User: I'd like to understand what gives an antibody stronger predicted binding to ZapA, the cell division protein from Helicobacter.
Target sequence: MDNILRVCIVGRHYDIPTQEISQETLISLNHLIDENQNINPKDLLQAFLEASEISNTLKTTIQKANQILESNKNP
Starting antibody Fv: VH: EVQLVESGGGLVQPGRSLKLSCLASGSTEVIPTSKWIRQAPGKGLEWVASIKGINGETYYADTVKGRFTISRDNARNTLYLQMTSLRSEDTALYYCAAFSVGVGNKQEDFWGPGTVVTVSS VL: EIVLTQSPTTMAASPGEKVTLNCLASSSVSSMTWYQQKSGASPKLWIYGASNLASGVPNRFSGSGSGTSYSLAISSMEAEDVATYYCLHLSSNNVYTFGAGTKLELK

Backbone model:
Amino acid sequence: MDNILRVCIVGRHYDIPTQEISQETLISLNHLIDENQNINPKDLLQAFLEASEISNTLKTTIQKANQILESNKNP
Amino acid sequence: EVQLVESGGGLVQPGRSLKLSCLASGSTEVIPTSKWIRQAPGKGLEWVASIKGINGETYYADTVKGRFTISRDNARNTLYLQMTSLRSEDTALYYCAAFSVGVGNKQEDFWGPGTVVTVSS
Amino acid sequence: EIVLTQSPTTMAASPGEKVTLNCLASSSVSSMTWYQQKSGASPKLWIYGASNLASGVPNRFSGSGSGTSYSLAISSMEAEDVATYYCLHLSSNNVYTFGAGTKLELK
Repeated sequence: MDNILRVCIVGRHYDIPTQEISQETLISLNHLIDENQNINPKDLLQAFLEASEISNTLKTTIQKANQILESNKNP
Repeated sequence: EVQLVESGGGLVQPGRSLKLSCLASGSTEVIPTSKWIRQAPGKGLEWVASIKGINGETYYADTVKGRFTISRDNARNTLYLQMTSLRSEDTALYYCAAFSVGVGNKQEDFWGPGTVVTVSS
Repeated sequence: EIVLTQSPTTMAASPGEKVTLNCLASSSVSSMTWYQQKSGASPKLWIYGASNLASGVPNRFSGSGSGTSYSLAISSMEAEDVATYYCLHLSSNNVYTFGAGTKLELK
């Protein structure tokens, strides 16, 4: 129990091992959880979409930076 | 550790407006779901309004709908309650509160000391 | 639309006595929260999810119940347990409802 965060989604309980996730992720999970430790599925979907968009943006930014570094190697 | 401190209470006449603030400080900058709870002198606890951290959705008790607005400024770590058309029934100690789930799957809560609102002619 | 009825309104108990406080919901609910409030202080979360103790709550406290009937119990009353106890329900529509409270006094 010490390393587990329990949440309920549509009547089902899920145990999240907290040792392997960052404090920032735990804060994000706390933003989703109500006092009954329920997560609304709509809120979860919204959070997933936002995190996915941020991840895709970062991938694009890293690709651009690598292209710049490669063109500087071959002047 | 999160600390909450309310301010902005006072003595006002019926029909007037007042804006309460709740400043959050400590190791956590953003409070997930935050709420205002009030307690009239010698009476029990009454929920007033809440705002969800994830999407900013707001919810109100029927007794305050249309008169009170909860809002949040994440940059200032401050929760607000804008009160308009105040009535004598709004006289109370107003608390801001939030919660989190910490180590060991245990909930802990955070409350300020409250700010007094007195609505009297 | 849920109404929470707490009983008794006031209760006195001697040190070492078992104490049981009740919260009755007007319709079936899946969870119940309890708060402790000492005179002159802010409330503190005491029990969540009907039976889970919040951080720092002594093990002499317990919560139980399901459906419409919920209880907070103290196995052995202590002077520091003097407080008003409130039950709370959070609905699926994000409405918070408090009971009127039970004031627990030392006899």
Where does the antibody sit?

Expert: It covers a corner of ZapA made of two helical stretches (I27 to L32 and K42 to A47), the loop between them (I33 to Q37) and the strand residues I4 to R6. In the starting design, CDR-H1 lies near target N30 and H31, with H:K35 in a salt bridge to target E35. CDR-H2 faces target H31, L32, K42 and D43. CDR-H3 reaches target L5, R6 and the 34–37 loop, while L:L90 and L:Y96 in CDR-L3 hold target D34, E35 and N36. Numbers run sequentially along each chain. The structures come from modeling, and so does every verdict on binding here: these are predictions, not measurements.

User: Round 1 makes two mutations in the heavy chain, H:E57D in CDR-H2 and H:S100T in CDR-H3. What happens?

Expert: Predicted binding is essentially unchanged, so the starting design stays the reference. H:E57 forms a salt bridge with target K42 but also sits close to the acidic D43. The shorter D57 makes no lasting contact with the target. The nearby like charge may explain why losing the salt bridge costs so little. Residue 100 only grazes target N30, as serine or as threonine.

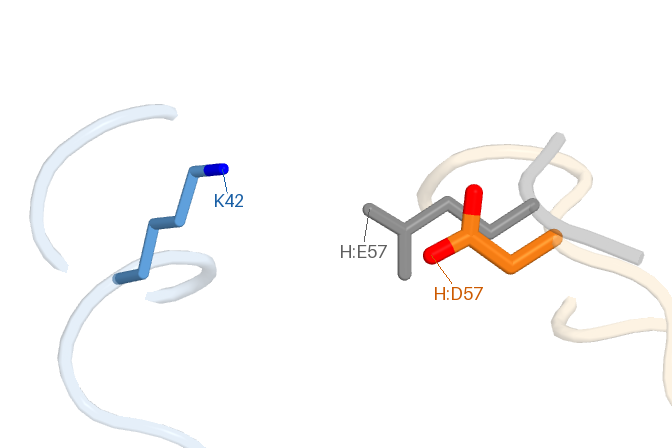
H:E57D beside target K42, with the old side chain in gray, the new one in orange and the target in blue. Here and below, any dashes link polar atoms that lie close in one sampled model; the description keeps to bonds found in a majority of the models.

User: Round 2 pairs H:K52A in CDR-H2 with L:L90R in CDR-L3. How does that compare with the reference?

Expert: The pair is computed to be unfavorable, and the reference stays. Before the change, H:K52 forms a salt bridge with target D43, while L:L90 packs against target D34 and N36 and its backbone hydrogen-bonds to N36. The model can't place either new residue reliably, so there are no new contacts to read. Alanine has no charge to offer D43, which probably contributes, but the pair doesn't show how much each mutation matters.

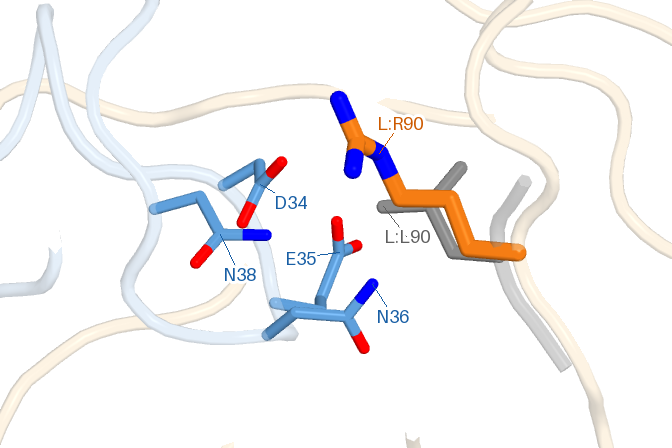
L:L90R, laid onto the earlier design's pose, near target D34, E35, N36 and N38.

User: Round 3 tries H:I54F in CDR-H2 and H:S100R in CDR-H3. What is the effect?

Expert: Predicted affinity is higher, and this design becomes the reference. H:I54 packs on target H31, L32 and D43. F54 keeps those contacts, extends to Q46 and A47, and adds a backbone-to-backbone hydrogen bond with H31. The larger aromatic ring likely covers more of the helical surface. R100 still only grazes N30, so its share is unclear, and H:V101 gains packing on target I33.

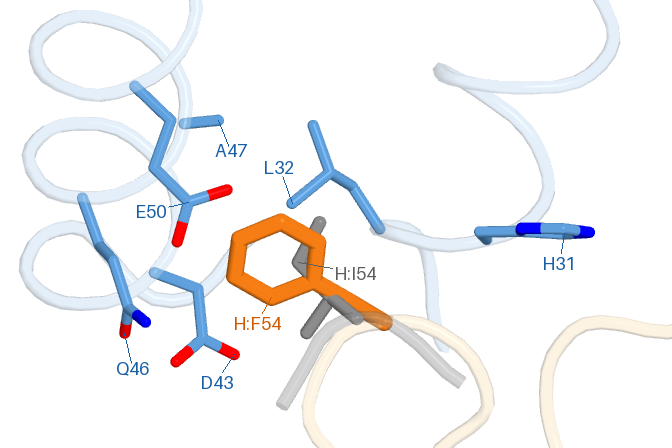
H:I54F against target H31, L32, D43, Q46, A47 and E50.

User: In round 4, H:F54W enlarges that aromatic residue and H:Q107E changes CDR-H3. Does the design hold up?

Expert: No, predicted binding is much reduced, and the round 3 design remains the reference. There, H:Q107 hydrogen-bonds to the backbone of target E35 and to Q37, while F54 spans both helical stretches. Neither W54 nor E107 can be placed with confidence. Putting an acid near target E35 may cause repulsion, but the two mutations can't be separated.

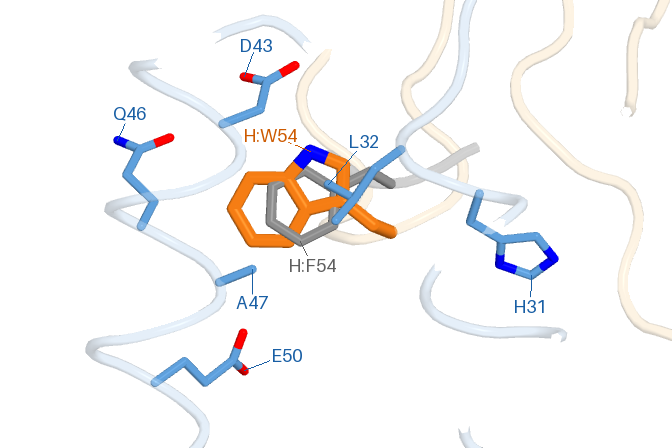
H:F54W near target H31, L32, D43, Q46, A47 and E50.

User: Round 5 stays within CDR-H3, with H:F99N and H:Q107H. What do the predictions say?

Expert: The variant is predicted to bind more weakly, so the reference doesn't change. F99 packs on target I33, D34 and E35, whereas N99 touches only E35. H107 keeps its bond to Q37 and packs there, but gives up the one to E35's backbone. H:V101 also loses its packing on L5 and its backbone bond to N30, and F54 loses its backbone bond to H31. The smaller, polar asparagine probably fills the space beside the loop less well than phenylalanine.

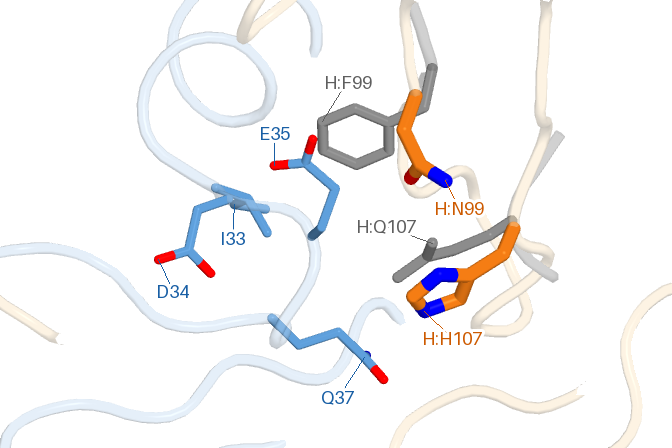
H:F99N and H:Q107H near target I33, D34, E35 and Q37.

User: Round 6 makes two neighboring CDR-H2 mutations, H:K52D and H:G53N. Where does that leave binding?

Expert: It is computed to be strongly unfavorable, and the reference is kept. H:K52 was paired with target D43, and G53 lay only lightly against H31. Neither replacement has a trustworthy position in the model. D52 swaps a positive charge for a negative one near D43, so repulsion is a likely factor, though N53 could also contribute.

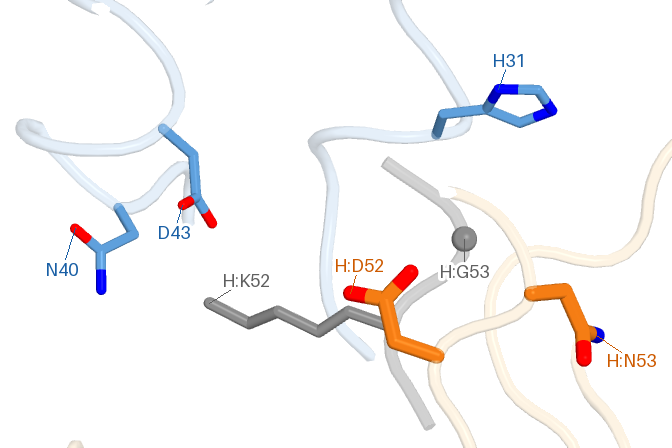
H:K52D and H:G53N near target H31, N40 and D43.

User: Round 7 moves to CDR-L3, with L:L90V and L:Y96H. What changes?

Expert: Predicted affinity is lower, and the reference stands. V90 keeps the backbone hydrogen bond to target N36, but its packing moves from D34 and N36 to E35. H96 retains Y96's hydrogen bond to E35 without the packing. H:F99 and H:V101 both lose contact with I33. Valine is smaller than leucine and histidine smaller than tyrosine, so reduced packing is a plausible reason.

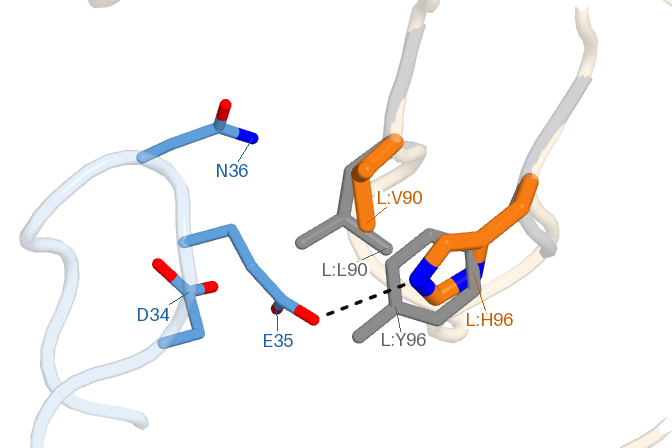
L:L90V and L:Y96H near target D34, E35 and N36.

User: Round 8 combines H:G104L in CDR-H3 with L:L90Y. How does it fare?

Expert: Predicted binding is reduced, so the reference remains. Y90 reproduces every contact L90 made with target D34 and N36. G104 grazed D2 and I4, and L104 grazes only I4. The losses are elsewhere: H:N55 drops its bond to D43, H:V101 its packing on I33, and H:Q107 its bond to Q37. The added bulk at position 104 may disturb the loop, but the contacts don't prove it.

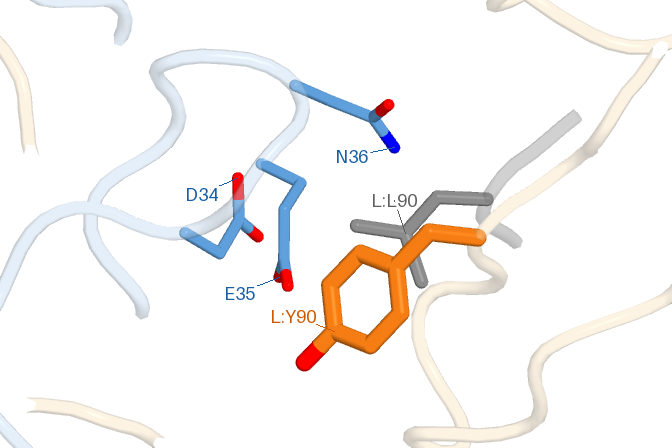
L:L90Y near target D34, E35 and N36.

User: Round 9 has H:N55H in CDR-H2 and L:L90K in CDR-L3. Is that pair favorable?

Expert: It is computed to be unfavorable, and the reference stays put. H55 trades the hydrogen bond to target D43 for bonds to Q46 and E50, plus packing on Q46. K90 gains a salt bridge with D34 but loses its contacts with N36, including the backbone bond. F54 no longer packs on H31, and F99 and V101 leave I33. The new polar contacts evidently don't make up for this in the prediction, though the contact list doesn't say which loss matters most.

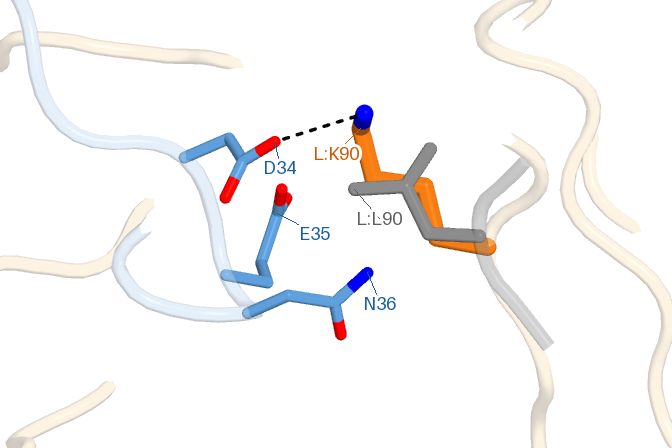
L:L90K near target D34, E35 and N36.

User: Round 10 changes adjacent CDR-H3 residues, H:G104S and H:N105E. What is the result?

Expert: Predicted affinity is much lower, and the reference is unchanged. H:N105 packs on target R6 and hydrogen-bonds to its backbone and to Q37, while G104 makes only slight contact with D2 and I4. Neither new residue gets a dependable position. An acid near R6 might look attractive on charge alone, so the contacts leave this result unexplained.

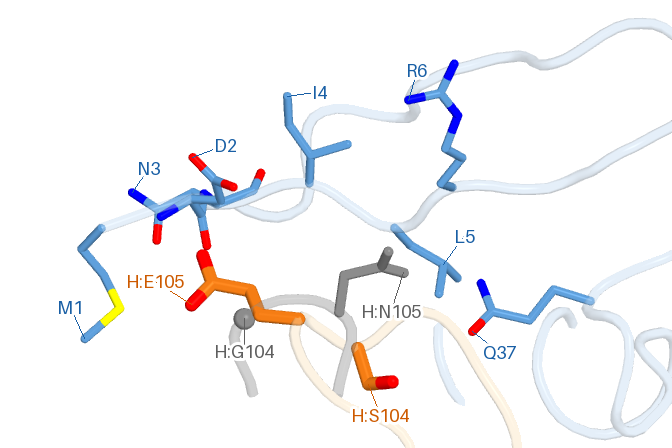
H:G104S and H:N105E, laid onto the earlier design's pose, near target M1 to R6 and Q37.

User: Round 11 tests H:F99Y together with H:N105D. What do we see?

Expert: This variant is predicted to bind more weakly, leaving the reference in place. Y99 gains hydrogen bonds to the backbone of target I33 and E35 and still packs on D34 and E35, but not on I33. D105 keeps its bond to Q37 but loses both the bond to R6's backbone and the packing on R6, touching L5 instead. F54's backbone bond to H31 also goes. The lost hold on R6 may outweigh Y99's gains, but the pair leaves that open.

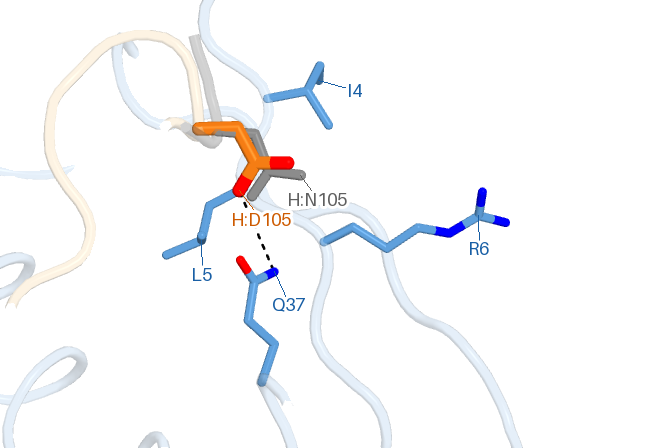
H:N105D near target I4, L5, R6 and Q37.

User: Round 12 puts two serines into CDR-H1, H:V30S and H:P32S. How does this affect the interface?

Expert: Predicted binding is improved, and this design takes over as the reference. V30 had no steady contact with the target, and S30 lies lightly against I27, N30 and H31. P32 only skimmed N30 and H31, whereas S32 hydrogen-bonds to the backbone of N30 and I33. Serine's polar side chain can make bonds that proline's cannot, a likely benefit here. The gain comes even though F99 and V101 lose their packing on I33.

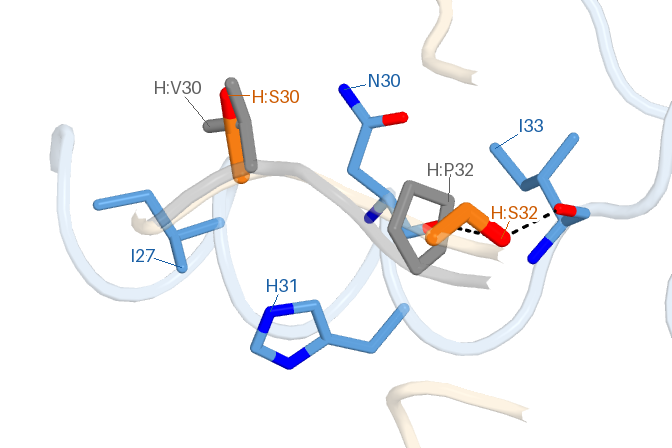
H:V30S and H:P32S near target I27, N30, H31 and I33.

User: Round 13 returns H:F54 to isoleucine, as H:F54I, and adds L:L90T. What follows?

Expert: Predicted affinity is lower, so the round 12 design stays the reference. I54 keeps target H31 and L32 but loses D43, Q46 and A47. T90 holds D34 and N36 and adds hydrogen bonds to D34 and N38. The whole pose shifts, and H:E29 loses its packing on I27 and its backbone bond to H31. The smaller side chain at 54 probably covers less of the helix, though the shift and the second mutation blur the cause.

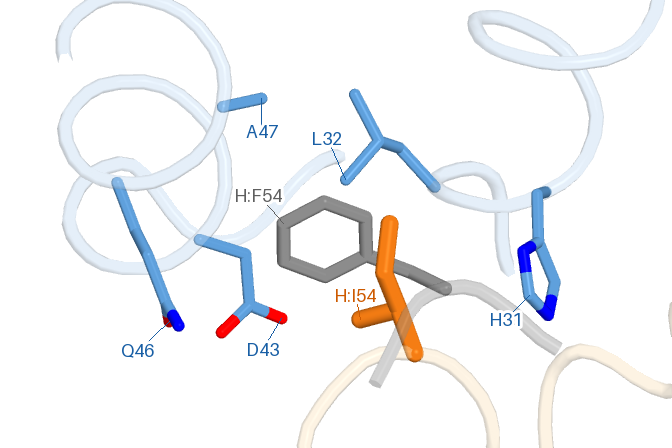
H:F54I near target H31, L32, D43, Q46 and A47.

User: Round 14 revisits CDR-H2 with H:K52R and H:G53S. What is predicted?

Expert: The design is predicted to bind more tightly, and it becomes the reference. R52 gives up K52's salt bridge with target D43. In return it hydrogen-bonds to the backbone of H31, L32 and I33 and packs on D34. S53 now packs on H31, which G53 only grazed. S30 and S32 gain packing on N30 and H31, though S32 loses its bond to N30's backbone. Arginine's larger polar group probably helps it serve several partners, but S53 may share the credit.

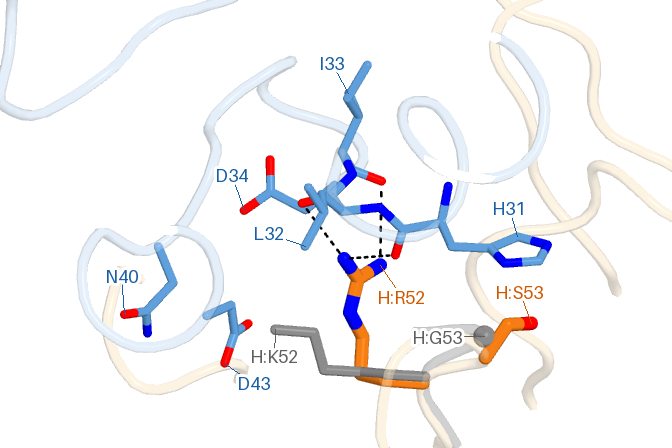
H:K52R and H:G53S near target H31, L32, I33, D34, N40 and D43.

User: Round 15 combines H:E57N with L:L90F. Any difference?

Expert: Predicted binding stays about the same, and so does the reference. N57 makes no steady contact, so the salt bridge to target K42 is lost again. F90 keeps its packing on D34 and E35 and its backbone bond to N36, losing only the packing on N36. As in round 1, nearby D43 may limit what an acid at 57 is worth.

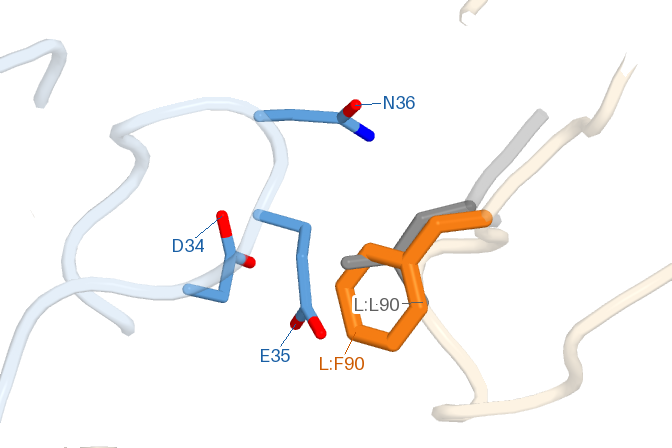
L:L90F near target D34, E35 and N36.

User: Round 16 keeps H:E57 as it is and pairs L:L90F with L:M32I in CDR-L1. What does that do?

Expert: Predicted affinity is practically unaltered, and the reference holds. Residue 32 of the light chain has no steady contact with the target as methionine or isoleucine. F90 makes the same contacts as in round 15. Leucine and phenylalanine are both greasy, which probably explains why they look interchangeable here.

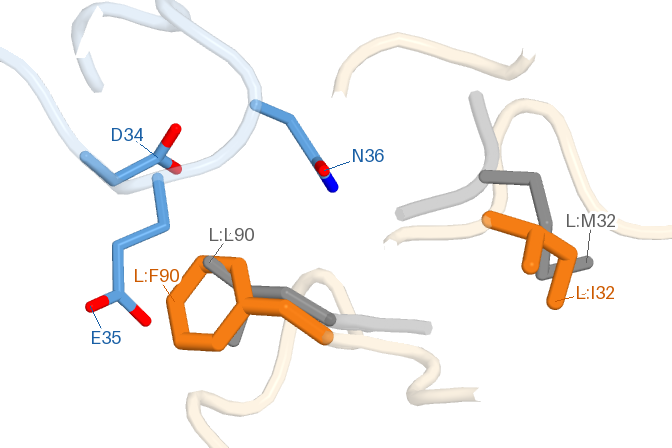
L:M32I and L:L90F near target D34, E35 and N36.

User: Round 17 mutates two CDR-H2 positions, H:R52K and H:F54S. How does it turn out?

Expert: Predicted binding is reduced, and the round 14 design remains the reference. K52 only brushes target H31, I33 and D34, without R52's hydrogen bonds to the backbone. S54 still packs on H31 and L32 but not on D43, Q46 or A47. H:N105 and H:Q107 also lose their bonds to Q37. Serine is much smaller than phenylalanine, so lost coverage is a likely factor alongside the change at 52.

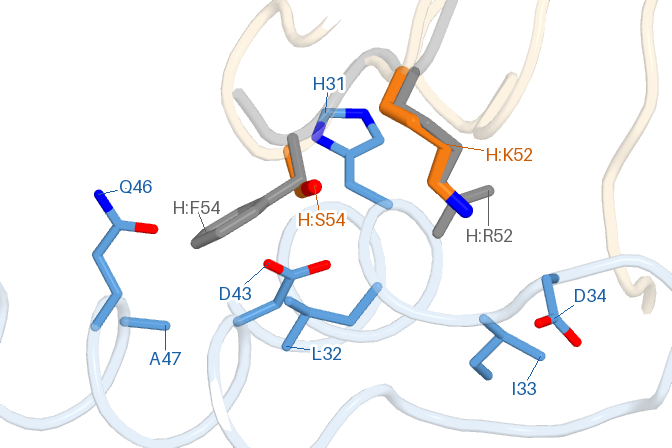
H:R52K and H:F54S near target H31, L32, I33, D34, D43, Q46 and A47.

User: So which design finishes as the best, and how does it compare with the start?

Expert: The round 14 design, with H:V30S, H:P32S, H:K52R, H:G53S, H:I54F and H:S100R. Its predicted binding is much improved over the start, and confidence in its modeled interface is moderate.
Final design: VH: EVQLVESGGGLVQPGRSLKLSCLASGSTESISTSKWIRQAPGKGLEWVASIRSFNGETYYADTVKGRFTISRDNARNTLYLQMTSLRSEDTALYYCAAFRVGVGNKQEDFWGPGTVVTVSS VL: EIVLTQSPTTMAASPGEKVTLNCLASSSVSSMTWYQQKSGASPKLWIYGASNLASGVPNRFSGSGSGTSYSLAISSMEAEDVATYYCLHLSSNNVYTFGAGTKLELK

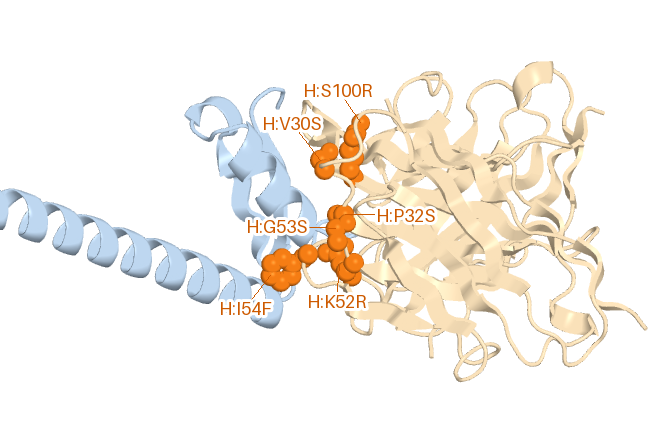
The whole final complex, with the target in pale blue, the antibody in pale orange and the side chains that differ from the start as orange spheres.

User: What does this target want from a binder?

Expert: The predictions favor a broad, flat aromatic at H:54, lying across target H31, L32, D43, Q46 and A47. Phenylalanine does best there, while the variants carrying tryptophan, isoleucine or serine all rank lower, each with a second mutation. At H:52 they favor a positive charge, best as arginine, which reaches the backbone of H31 to I33. Alanine and aspartate both appear in weaker designs, and an acid facing D43 looks especially risky. Small polar residues suit CDR-H1 at 30 and 32, and serine at H:53 accompanies a gain, but these serines were tested only in pairs.

In CDR-H3, the safest course is to keep F99 against the 33–35 loop, N105 on R6 and Q37, and Q107 on E35 and Q37. Every replacement tried there comes with weaker predicted binding, though always in a pair. Both changes to G104 also fall in weaker pairs, so it is best left alone.

In CDR-L3, L:90 wants a greasy side chain, leucine or phenylalanine, beside D34 and E35. Arginine, lysine, threonine, valine and tyrosine appear only in weaker pairs, so their own effects remain uncertain. Y96 is worth keeping for its packing and hydrogen bond to E35. By contrast, the salt bridge from H:E57 to K42 looks dispensable, since predicted binding holds steady both times it is lost.

The broader lesson is to cover the helical surface with a well-sized aromatic, reach exposed backbone with polar side chains, and keep acids away from D43. In these predictions, a new salt bridge or hydrogen bond isn't enough if contacts elsewhere fall away.